Designing a minibinder against a DUF4442 domain-containing protein

A tryptophan on a target helix is the most distinctive residue of this site, its broad indole ring lying among aliphatic and positively charged side chains. The target is a DUF4442 domain-containing protein from Saprospiraceae, and the binder is a helical protein of 74 residues. All structures and changes in binding described here come from computation, and none was confirmed by measurement.

Target sequence: MAFDRSLAKKLSNPWKFRLWMVKSLPMGLLSGMYIQSLDEQACVVVLKERWWIRNPFGSVFWAVMGMAAELSSGALVFAHAKGRNVKFILVGVEGEFFKKVKGKSYYFCETGSDVLRSIEQIVNPNDTSVVILQVTARDEAGQLLAEFRFRWQLKKPMN

Starting binder: SENNDILREMLAYLRELIAKARATSGDERRDALFRGRLTIRVATPHIAPMGAGAEPALRAEFAQLVRDYREAAQ

In silico complex, binder last:
Amino acid sequence: MAFDRSLAKKLSNPWKFRLWMVKSLPMGLLSGMYIQSLDEQACVVVLKERWWIRNPFGSVFWAVMGMAAELSSGALVFAHAKGRNVKFILVGVEGEFFKKVKGKSYYFCETGSDVLRSIEQIVNPNDTSVVILQVTARDEAGQLLAEFRFRWQLKKPMN
Amino acid sequence: SENNDILREMLAYLRELIAKARATSGDERRDALFRGRLTIRVATPHIAPMGAGAEPALRAEFAQLVRDYREAAQ
């Protein structure tokens, strides 16, 4: 089992995560997003609403929602991939938006087993595998706001 | 404590960024200054009188690094 629990704990700690974001994802820091939880099965990202991430119509800008959703899926992939020396890159995204977003929103990626299965399918060095991870966005009441599908390409580098 | 350990890490990074800003120019310098400003923003709640209660030595070091940052940014 190569799920990186230390990384997951670091990314879920608010202060360690903020320093990581200064170094790795400054846009995420400015948007007000953070990882609420990360384990082998799931990642949950929270996006706090801030006036500077609203679109002209008063809703959270779709690209900021997409960034939060990408983080939830990407963090889950990262925590599974890091201990296995697997590289990953986002190669596709699809999304549907059902309701305007006001206030805090939550981005659930609950497909950790699919990530693990996709990594295990990489037989030879330099081979690739592709996993499609669904992310659902919900408000505090649990109302569905949006759905995303992220296509992540995984690759074992040459030894 | 864990708060003081994290603050030490933030201050070490800020010191590194100040050194880089002094030693470089163009985009590399601008990047160092940008990340330095963000590091100060993130560290400030740990230092504030009503904040996490950092050790006096860490508070003094932070104050000095903020002055050094401002000088380097000019």
């Amino acid at each position: 089992m190569a799920f990186d629990r230390s990384l997951a704990k670091k990314l879920s700690n608010p202060w360690k995560f903020r320093l990581w974001m200064v170094k790795s994802l400054p846009m995420g820091l400015l948007s007000g997003m953070y990882i609420q939880s990360l384990d082998e099965q799931a990642c949950v990202v929270v996006l706090k609403e801030r006036w500077w991430i609203r679109n002209p119509f008063g809703s959270v800008f779709w690209a900021v929602m997409g960034m939060a959703a990408e983080l939830s899926s990407g963090a889950l992939v990262f925590a599974h991939a890091k201990g296995r020396n697997v590289k990953f890159i986002l190669v596709g995204v699809e999304g549907e938006f059902f309701k305007k977003v006001k206030g805090k929103s939550y981005y659930f990626c609950e497909t950790g087993s699919d990530v693990l299965r996709s990594i295990e399918q990489i037989v030879n060095p330099n081979d690739t595998s592709v996993v499609i991870l669904q992310v659902t966005a919900r408000d505090e009441a649990g109302q569905l706001l949006a759905e995303f599908r992220f296509r992540w390409q995984l690759k074992k580098p040459m030894n | 404590s864990e708060n003081n350990d994290i603050l030490r890490e933030m201050l070490a990074y800020l010191r590194e960024l100040i050194a880089k800003a002094r030693a470089t120019s163009g985009d590399e310098r601008r990047d160092a200054l940008f990340r330095g400003r963000l590091t100060i923003r993130v560290a400030t709640p740990h230092i504030a009188p009503m904040g996490a209660g950092a050790e006096p030595a860490l508070r003094a070091e932070f104050a000095q690094l903020v002055r050094d940052y401002r000088e380097a940014a000019q």

The binder's first helix meets target Asn13, Trp15, Lys16, Leu19 and Lys23. Its second helix also reaches Trp15 and Lys23, along with Arg18, Val22, Pro26 and Leu29. Every replacement is in the binder, and each mutant is built on and compared with the template, the best design so far.

1. In p.Tyr13Ala/p.Leu38Val, the binder gives up a tyrosine resting against target Lys23 and a leucine touching target Val22 and Leu29. Predicted binding is reduced. No reliable pose emerges, perhaps because both smaller side chains leave nonpolar surface uncovered.

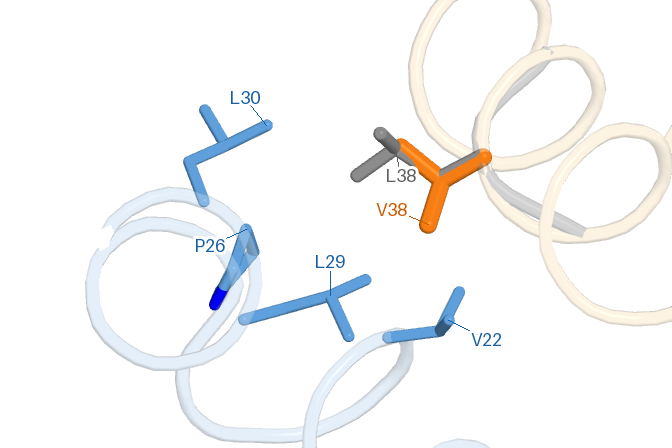
Binder p.Leu38Val, laid onto the earlier design's pose near target Val22 and Leu29, with the old side chain gray, the new one orange and target residues blue. The close-ups each come from a single predicted structure, whose polar contacts are dashed; the discussion ignores those that don't recur across predictions.

2. Binder Asn3 grazes target Trp15 and His46 lies against it; p.Asn3Asp/p.His46Met changes both. This mutant is a better predicted binder and becomes the template. Asp3 makes no lasting target contact, while Met46 stays on the indole. A flexible, nonpolar methionine may suit the ring better than histidine, though its effect is not isolated.

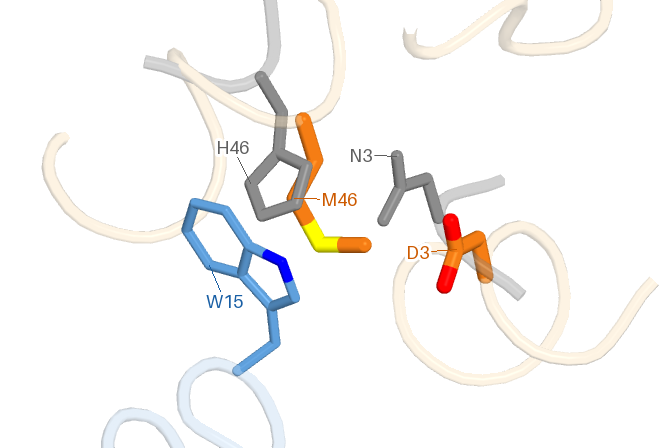
Binder p.His46Met and p.Asn3Asp with target Trp15.

3. The mutant p.Ile6Leu/p.Phe34Lys/p.Leu38Glu alters Leu38, Ile6 (against target Trp15 and Lys16) and Phe34 (now just brushing target Leu30). By the model, it is far less likely to bind. Its placement is uncertain; introducing charges beside a hydrophobic patch is a plausible cause.

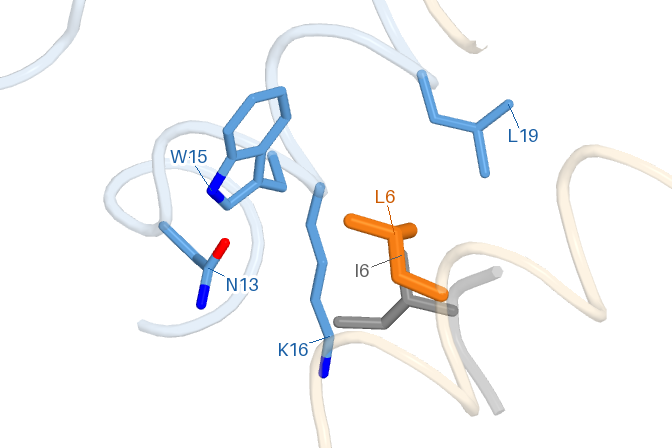
Binder p.Ile6Leu among target Asn13, Trp15, Lys16 and Leu19.

4. Next, p.Glu9Thr/p.Met46Phe replaces the methionine on target Trp15 and a glutamate that touches target Leu19 and forms a salt bridge with Lys23. The pair is predicted to destabilize the complex greatly, and no dependable structure results. Threonine cannot supply the charge, and a rigid phenyl ring may fit poorly where methionine bends.

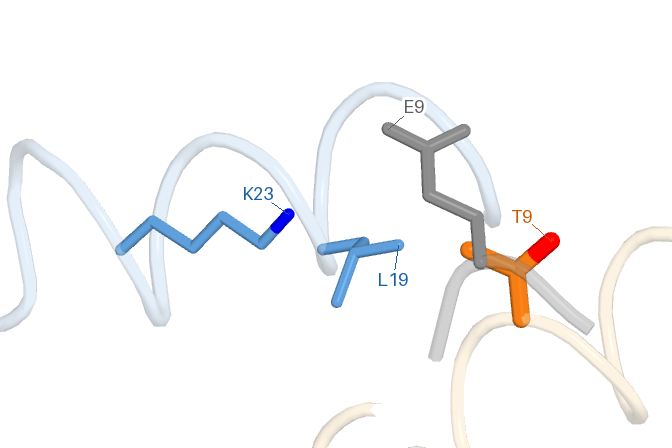
Binder p.Glu9Thr beside target Leu19 and Lys23.

5. With p.Ile6Phe/p.Tyr13Gln/p.Leu38Ala, the side chains facing target Trp15 and Lys16, Lys23, and Val22 and Leu29 change together. Predicted binding is sharply reduced. The model cannot settle on a pose, possibly because packing is disturbed on both helices.

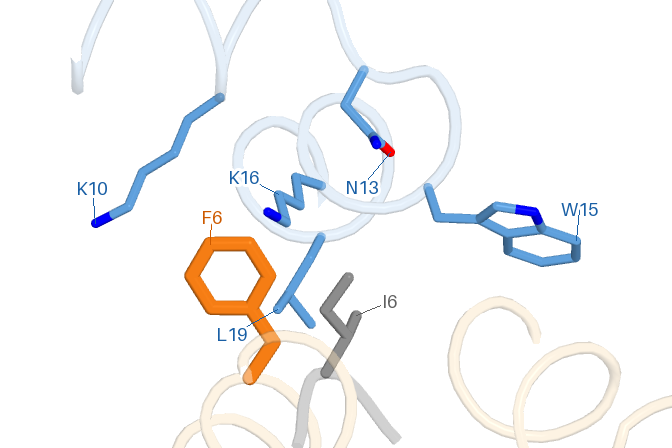
Binder p.Ile6Phe near target Trp15, Lys16 and Leu19.

6. Binder Glu2 pairs with target Lys16, and Met10 lies against target Trp15 and Leu19; p.Glu2Asp/p.Met10Tyr/p.Leu38Tyr changes these and Leu38. The result is a poorer predicted binder. Tyr10 keeps methionine's partners and hydrogen-bonds to their backbone, and Val42 gains contact with Trp15. However, Tyr38 loses Val22, Asp2 no longer holds Lys16, and the Glu9 salt bridge disappears. These losses seem to outweigh the gains.

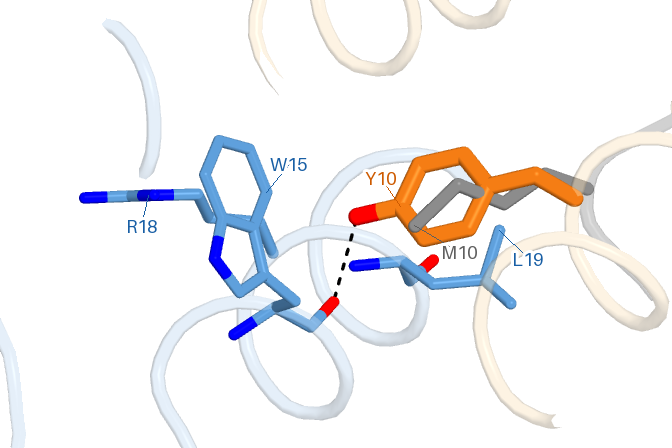
Binder p.Met10Tyr with target Trp15, Arg18 and Leu19.

7. The replacements p.Tyr13Thr/p.Leu38Ile put β-branched residues where the template meets target Lys23, Val22 and Leu29. Predicted binding falls steeply, leaving no trustworthy pose. Isoleucine is as large and nonpolar as leucine, so shape may matter here, or the loss of the tyrosine may be responsible.

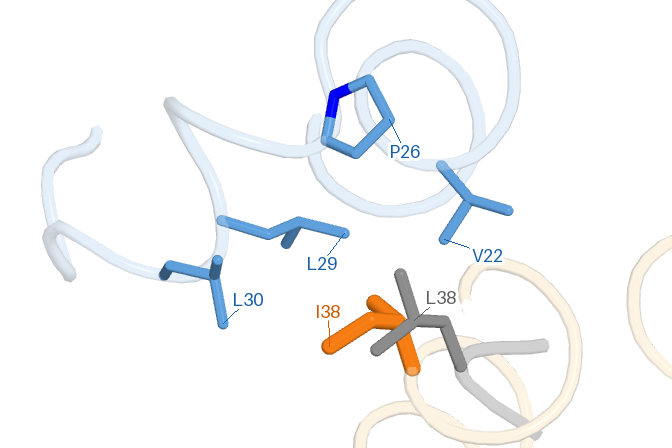
Binder p.Leu38Ile facing target Val22, Pro26, Leu29 and Leu30.

8. Binder Arg35 hydrogen-bonds to the backbone of target Val22 and Lys23. In p.Ile6Val/p.Arg35Lys/p.Leu38Tyr it changes along with the hydrophobic contacts at positions 6 and 38. The mutant is predicted to be much less likely to bind, and its position on the target is unresolved. Lysine keeps the charge but lacks the guanidinium group, which can donate hydrogen bonds to neighboring carbonyls.

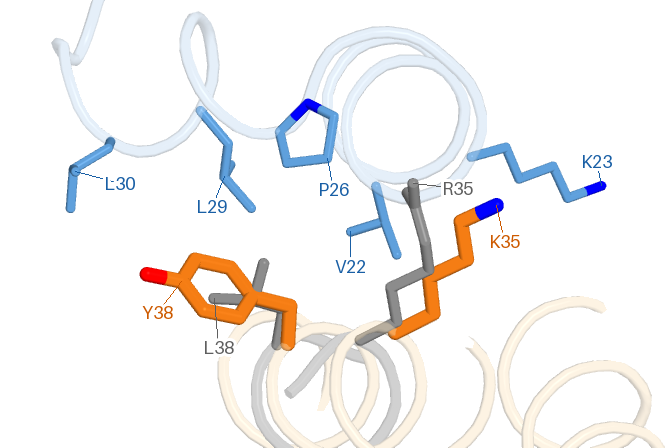
Binder p.Leu38Tyr and p.Arg35Lys near target Val22, Lys23 and Leu29.

9. In p.Thr39Leu/p.Met46Ala, a threonine that skims target Val22 grows and the methionine on target Trp15 shrinks. Predicted binding is essentially unchanged, so the template stays. Ala46 still touches Trp15 and Leu39 lightly meets Leu19 and Val22, while Leu38 slips off Val22. Small gains and losses may cancel.

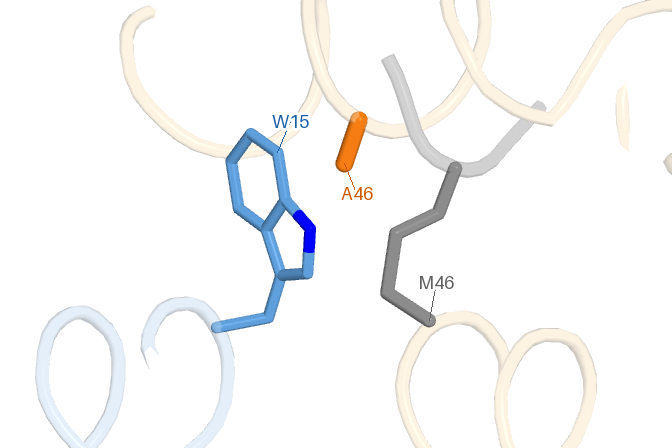
Binder p.Met46Ala next to target Trp15.

10. The mutant p.Glu2Asn/p.Leu38Ala/p.Met46Phe removes the charge paired with target Lys16, trims the leucine on Val22 and Leu29, and changes the methionine on Trp15. It is a much poorer predicted binder, with no credible pose. Ala38 and Phe46 have each appeared in an earlier unfavorable combination, but neither is tested alone.

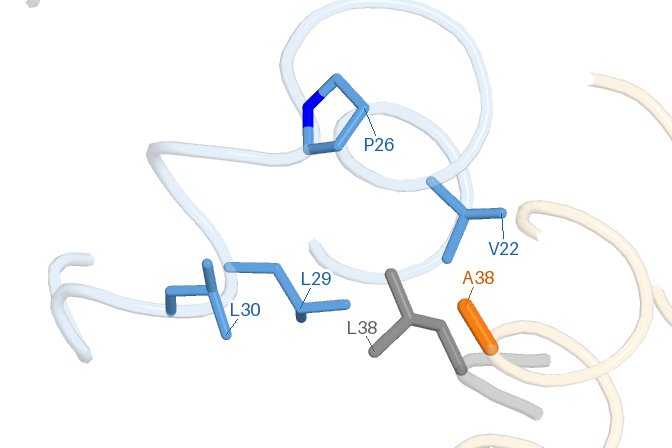
Binder p.Leu38Ala opposite target Val22 and Leu29.

11. With p.Tyr13Leu/p.Leu38Phe, the residue on target Lys23 loses its ring and the one on Val22 and Leu29 gains a ring. This is predicted to destabilize the complex severely. No firm pose is found, which suggests that hydrophobicity alone is not enough for this pair of positions.

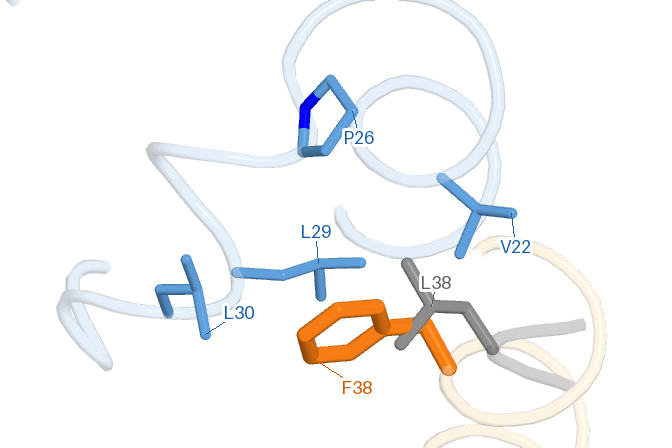
Binder p.Leu38Phe by target Val22, Pro26, Leu29 and Leu30.

12. In p.Glu2Ala/p.Tyr13Phe/p.Leu38Val, the partner of target Lys16 loses its charge, the tyrosine on Lys23 its hydroxyl, and the leucine on Val22 and Leu29 a carbon. Predicted binding is greatly reduced, and the pose is again uncertain. Keeping a ring at position 13 apparently cannot make up for the rest.

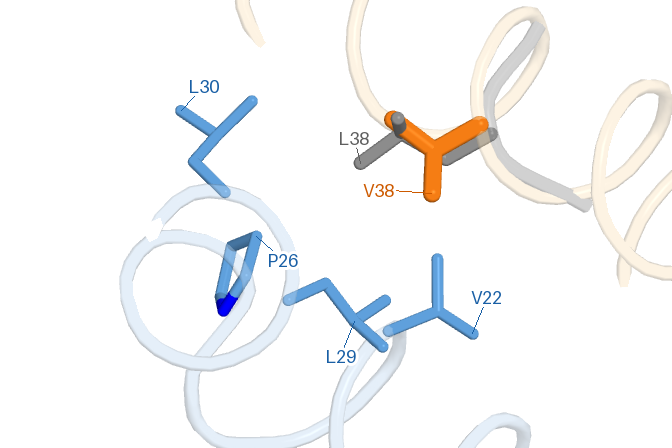
Binder p.Leu38Val near target Val22 and Leu29.

13. The pair p.Met10Trp/p.Arg35Tyr places aromatics where the template touches target Trp15 and Leu19 and bonds to the backbone of Val22 and Lys23. By the model, this mutant is less likely to bind. Trp10 hydrogen-bonds to the Trp15 backbone and touches Arg18, Leu19 and Val22, while Tyr35 lies on Val22 and Pro26. Tyr13 gains Leu19 and Leu38 gains Pro26, but Glu9 loses Leu19. The arginine's hydrogen bonds and both salt bridges vanish, probably costing more than the added packing returns.

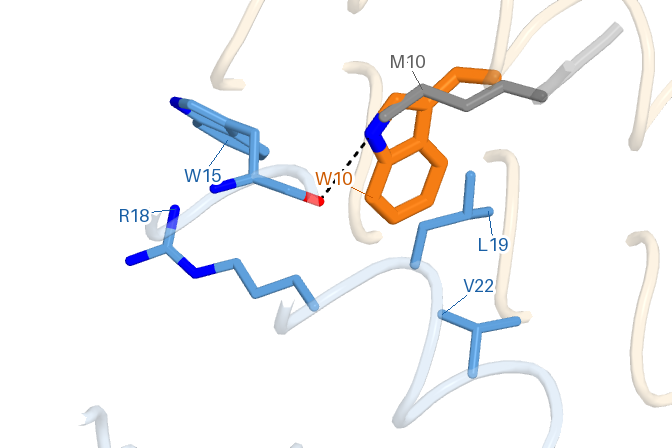
Binder p.Met10Trp among target Trp15, Arg18, Leu19 and Val22.

14. Neither residue changed in p.Pro49Tyr/p.Ala52Asp, one in the second helix and one in a loop, has a steady target contact. Predicted binding is improved, and this becomes the template. Tyr49 and Val42 now reach target Trp15, although Glu2 loses its salt bridge with Lys16. Asp52 has no lasting target partner, so ring-to-ring packing by Tyr49 is the likelier, though unproven, explanation.

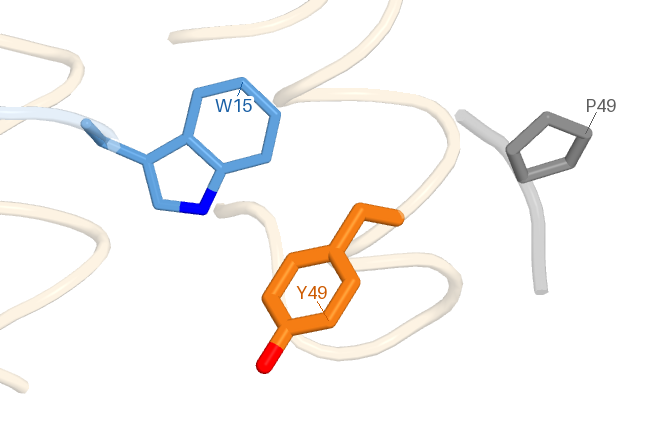
Binder p.Pro49Tyr beside target Trp15, with the old binder laid onto the new pose.

15. The mutant p.Arg35Trp/p.Leu38Glu replaces the arginine bonded to the target backbone and the leucine on Val22 and Leu29. It is a far poorer predicted binder, and no convincing complex forms. Tryptophan is unlikely to reproduce the arginine's bonds, and a carboxylate is costly to bury against aliphatic residues.

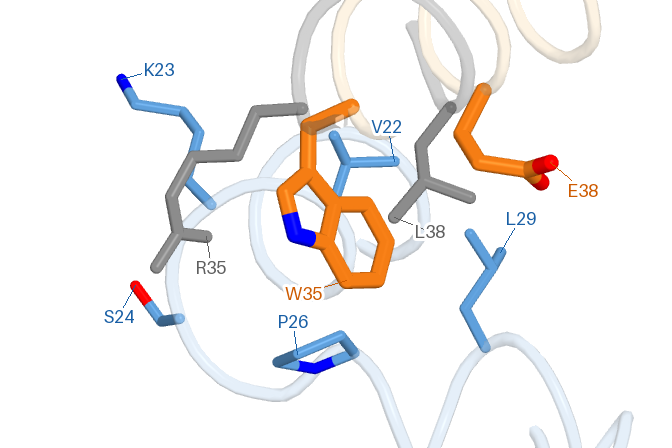
Binder p.Arg35Trp and p.Leu38Glu near target Val22, Lys23, Pro26 and Leu29.

16. Of the residues changed in p.Gly36Ala/p.Thr39Leu/p.Arg41Met, only Thr39 meets the target, with a light touch on Val22. The set is predicted to stabilize the complex and is carried forward. Leu39 now sits against Val22, as does Arg35, while Ala36 and Met41 make no steady target contact. Better cover of Val22 may help, as may alanine's preference for helices. Leu39 was also in the neutral mutant 9, so it cannot take sole credit.

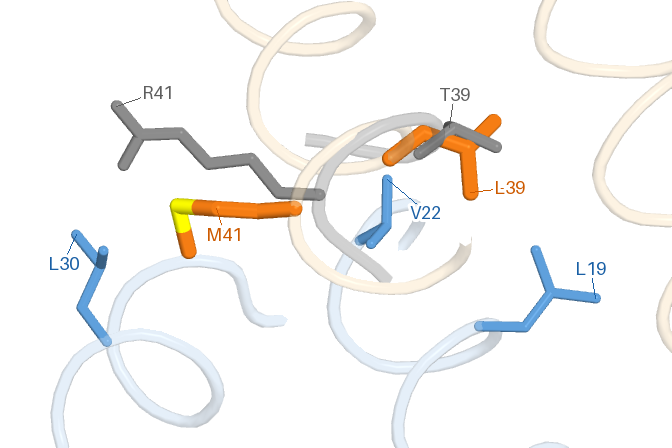
Binder p.Thr39Leu and p.Arg41Met with target Leu19, Val22 and Leu30.

17. Binder Pro45 grazes target Trp15 and Met46 rests on it; p.Pro45Leu/p.Met46Val changes both. Predicted binding is markedly reduced. Both new side chains touch Trp15, so the contacts do not explain the drop.

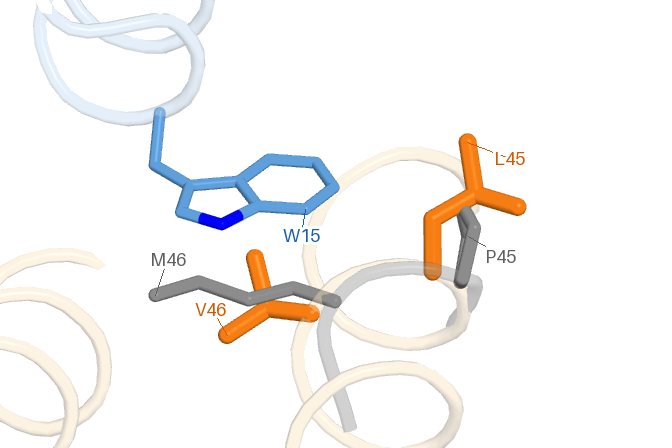
Binder p.Met46Val and p.Pro45Leu around target Trp15.

18. In p.Arg35Met/p.Val42Tyr, the backbone-bonding arginine changes together with a valine set among target Trp15, Arg18 and Leu29. The model rates this mutant far less likely to bind and gives no reliable pose. Methionine cannot donate the arginine's hydrogen bonds, and tyrosine may be too large for the valine's space.

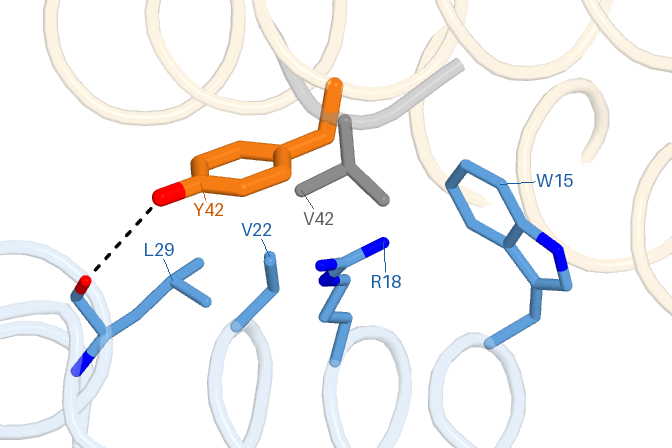
Binder p.Val42Tyr amid target Trp15, Arg18, Val22 and Leu29.

The best design is mutant 16, which carries p.Asn3Asp/p.Gly36Ala/p.Thr39Leu/p.Arg41Met/p.His46Met/p.Pro49Tyr/p.Ala52Asp. It is a far better predicted binder than the start, and its interface is modelled with confidence.

Final binder: SEDNDILREMLAYLRELIAKARATSGDERRDALFRARLLIMVATPMIAYMGDGAEPALRAEFAQLVRDYREAAQ

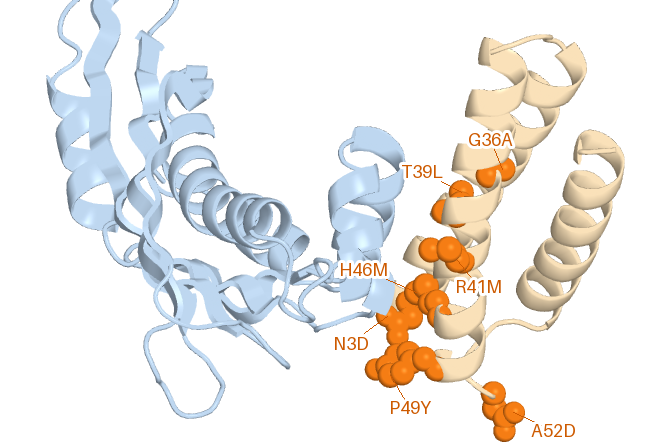
The whole final complex, with the target pale blue, the binder pale orange and side chains that differ from the start as orange spheres.

The predictions favor a binder that surrounds target Trp15 with nonpolar and aromatic side chains: Ile6, Met10, a compact Val42, Met46 and Tyr49. They favor Leu38 across target Val22 and Leu29, with Leu39 beside it on Val22. Target Lys23 is best met by the charge of Glu9 and the ring of Tyr13, while Arg35 donates hydrogen bonds to the backbone of Val22 and Lys23. The Glu2 salt bridge appears dispensable.

The predictions argue against replacing Leu38, whether with a smaller, β-branched, aromatic or charged residue, and against giving up Ile6, Tyr13 or Arg35. Aromatics at binder positions 10, 42 and 46 also appear only in poorer predicted binders. Because replacements always come in groups, these are patterns and not isolated effects. Overall, the predictions favor keeping the central contacts and adding nonpolar surface at their edges.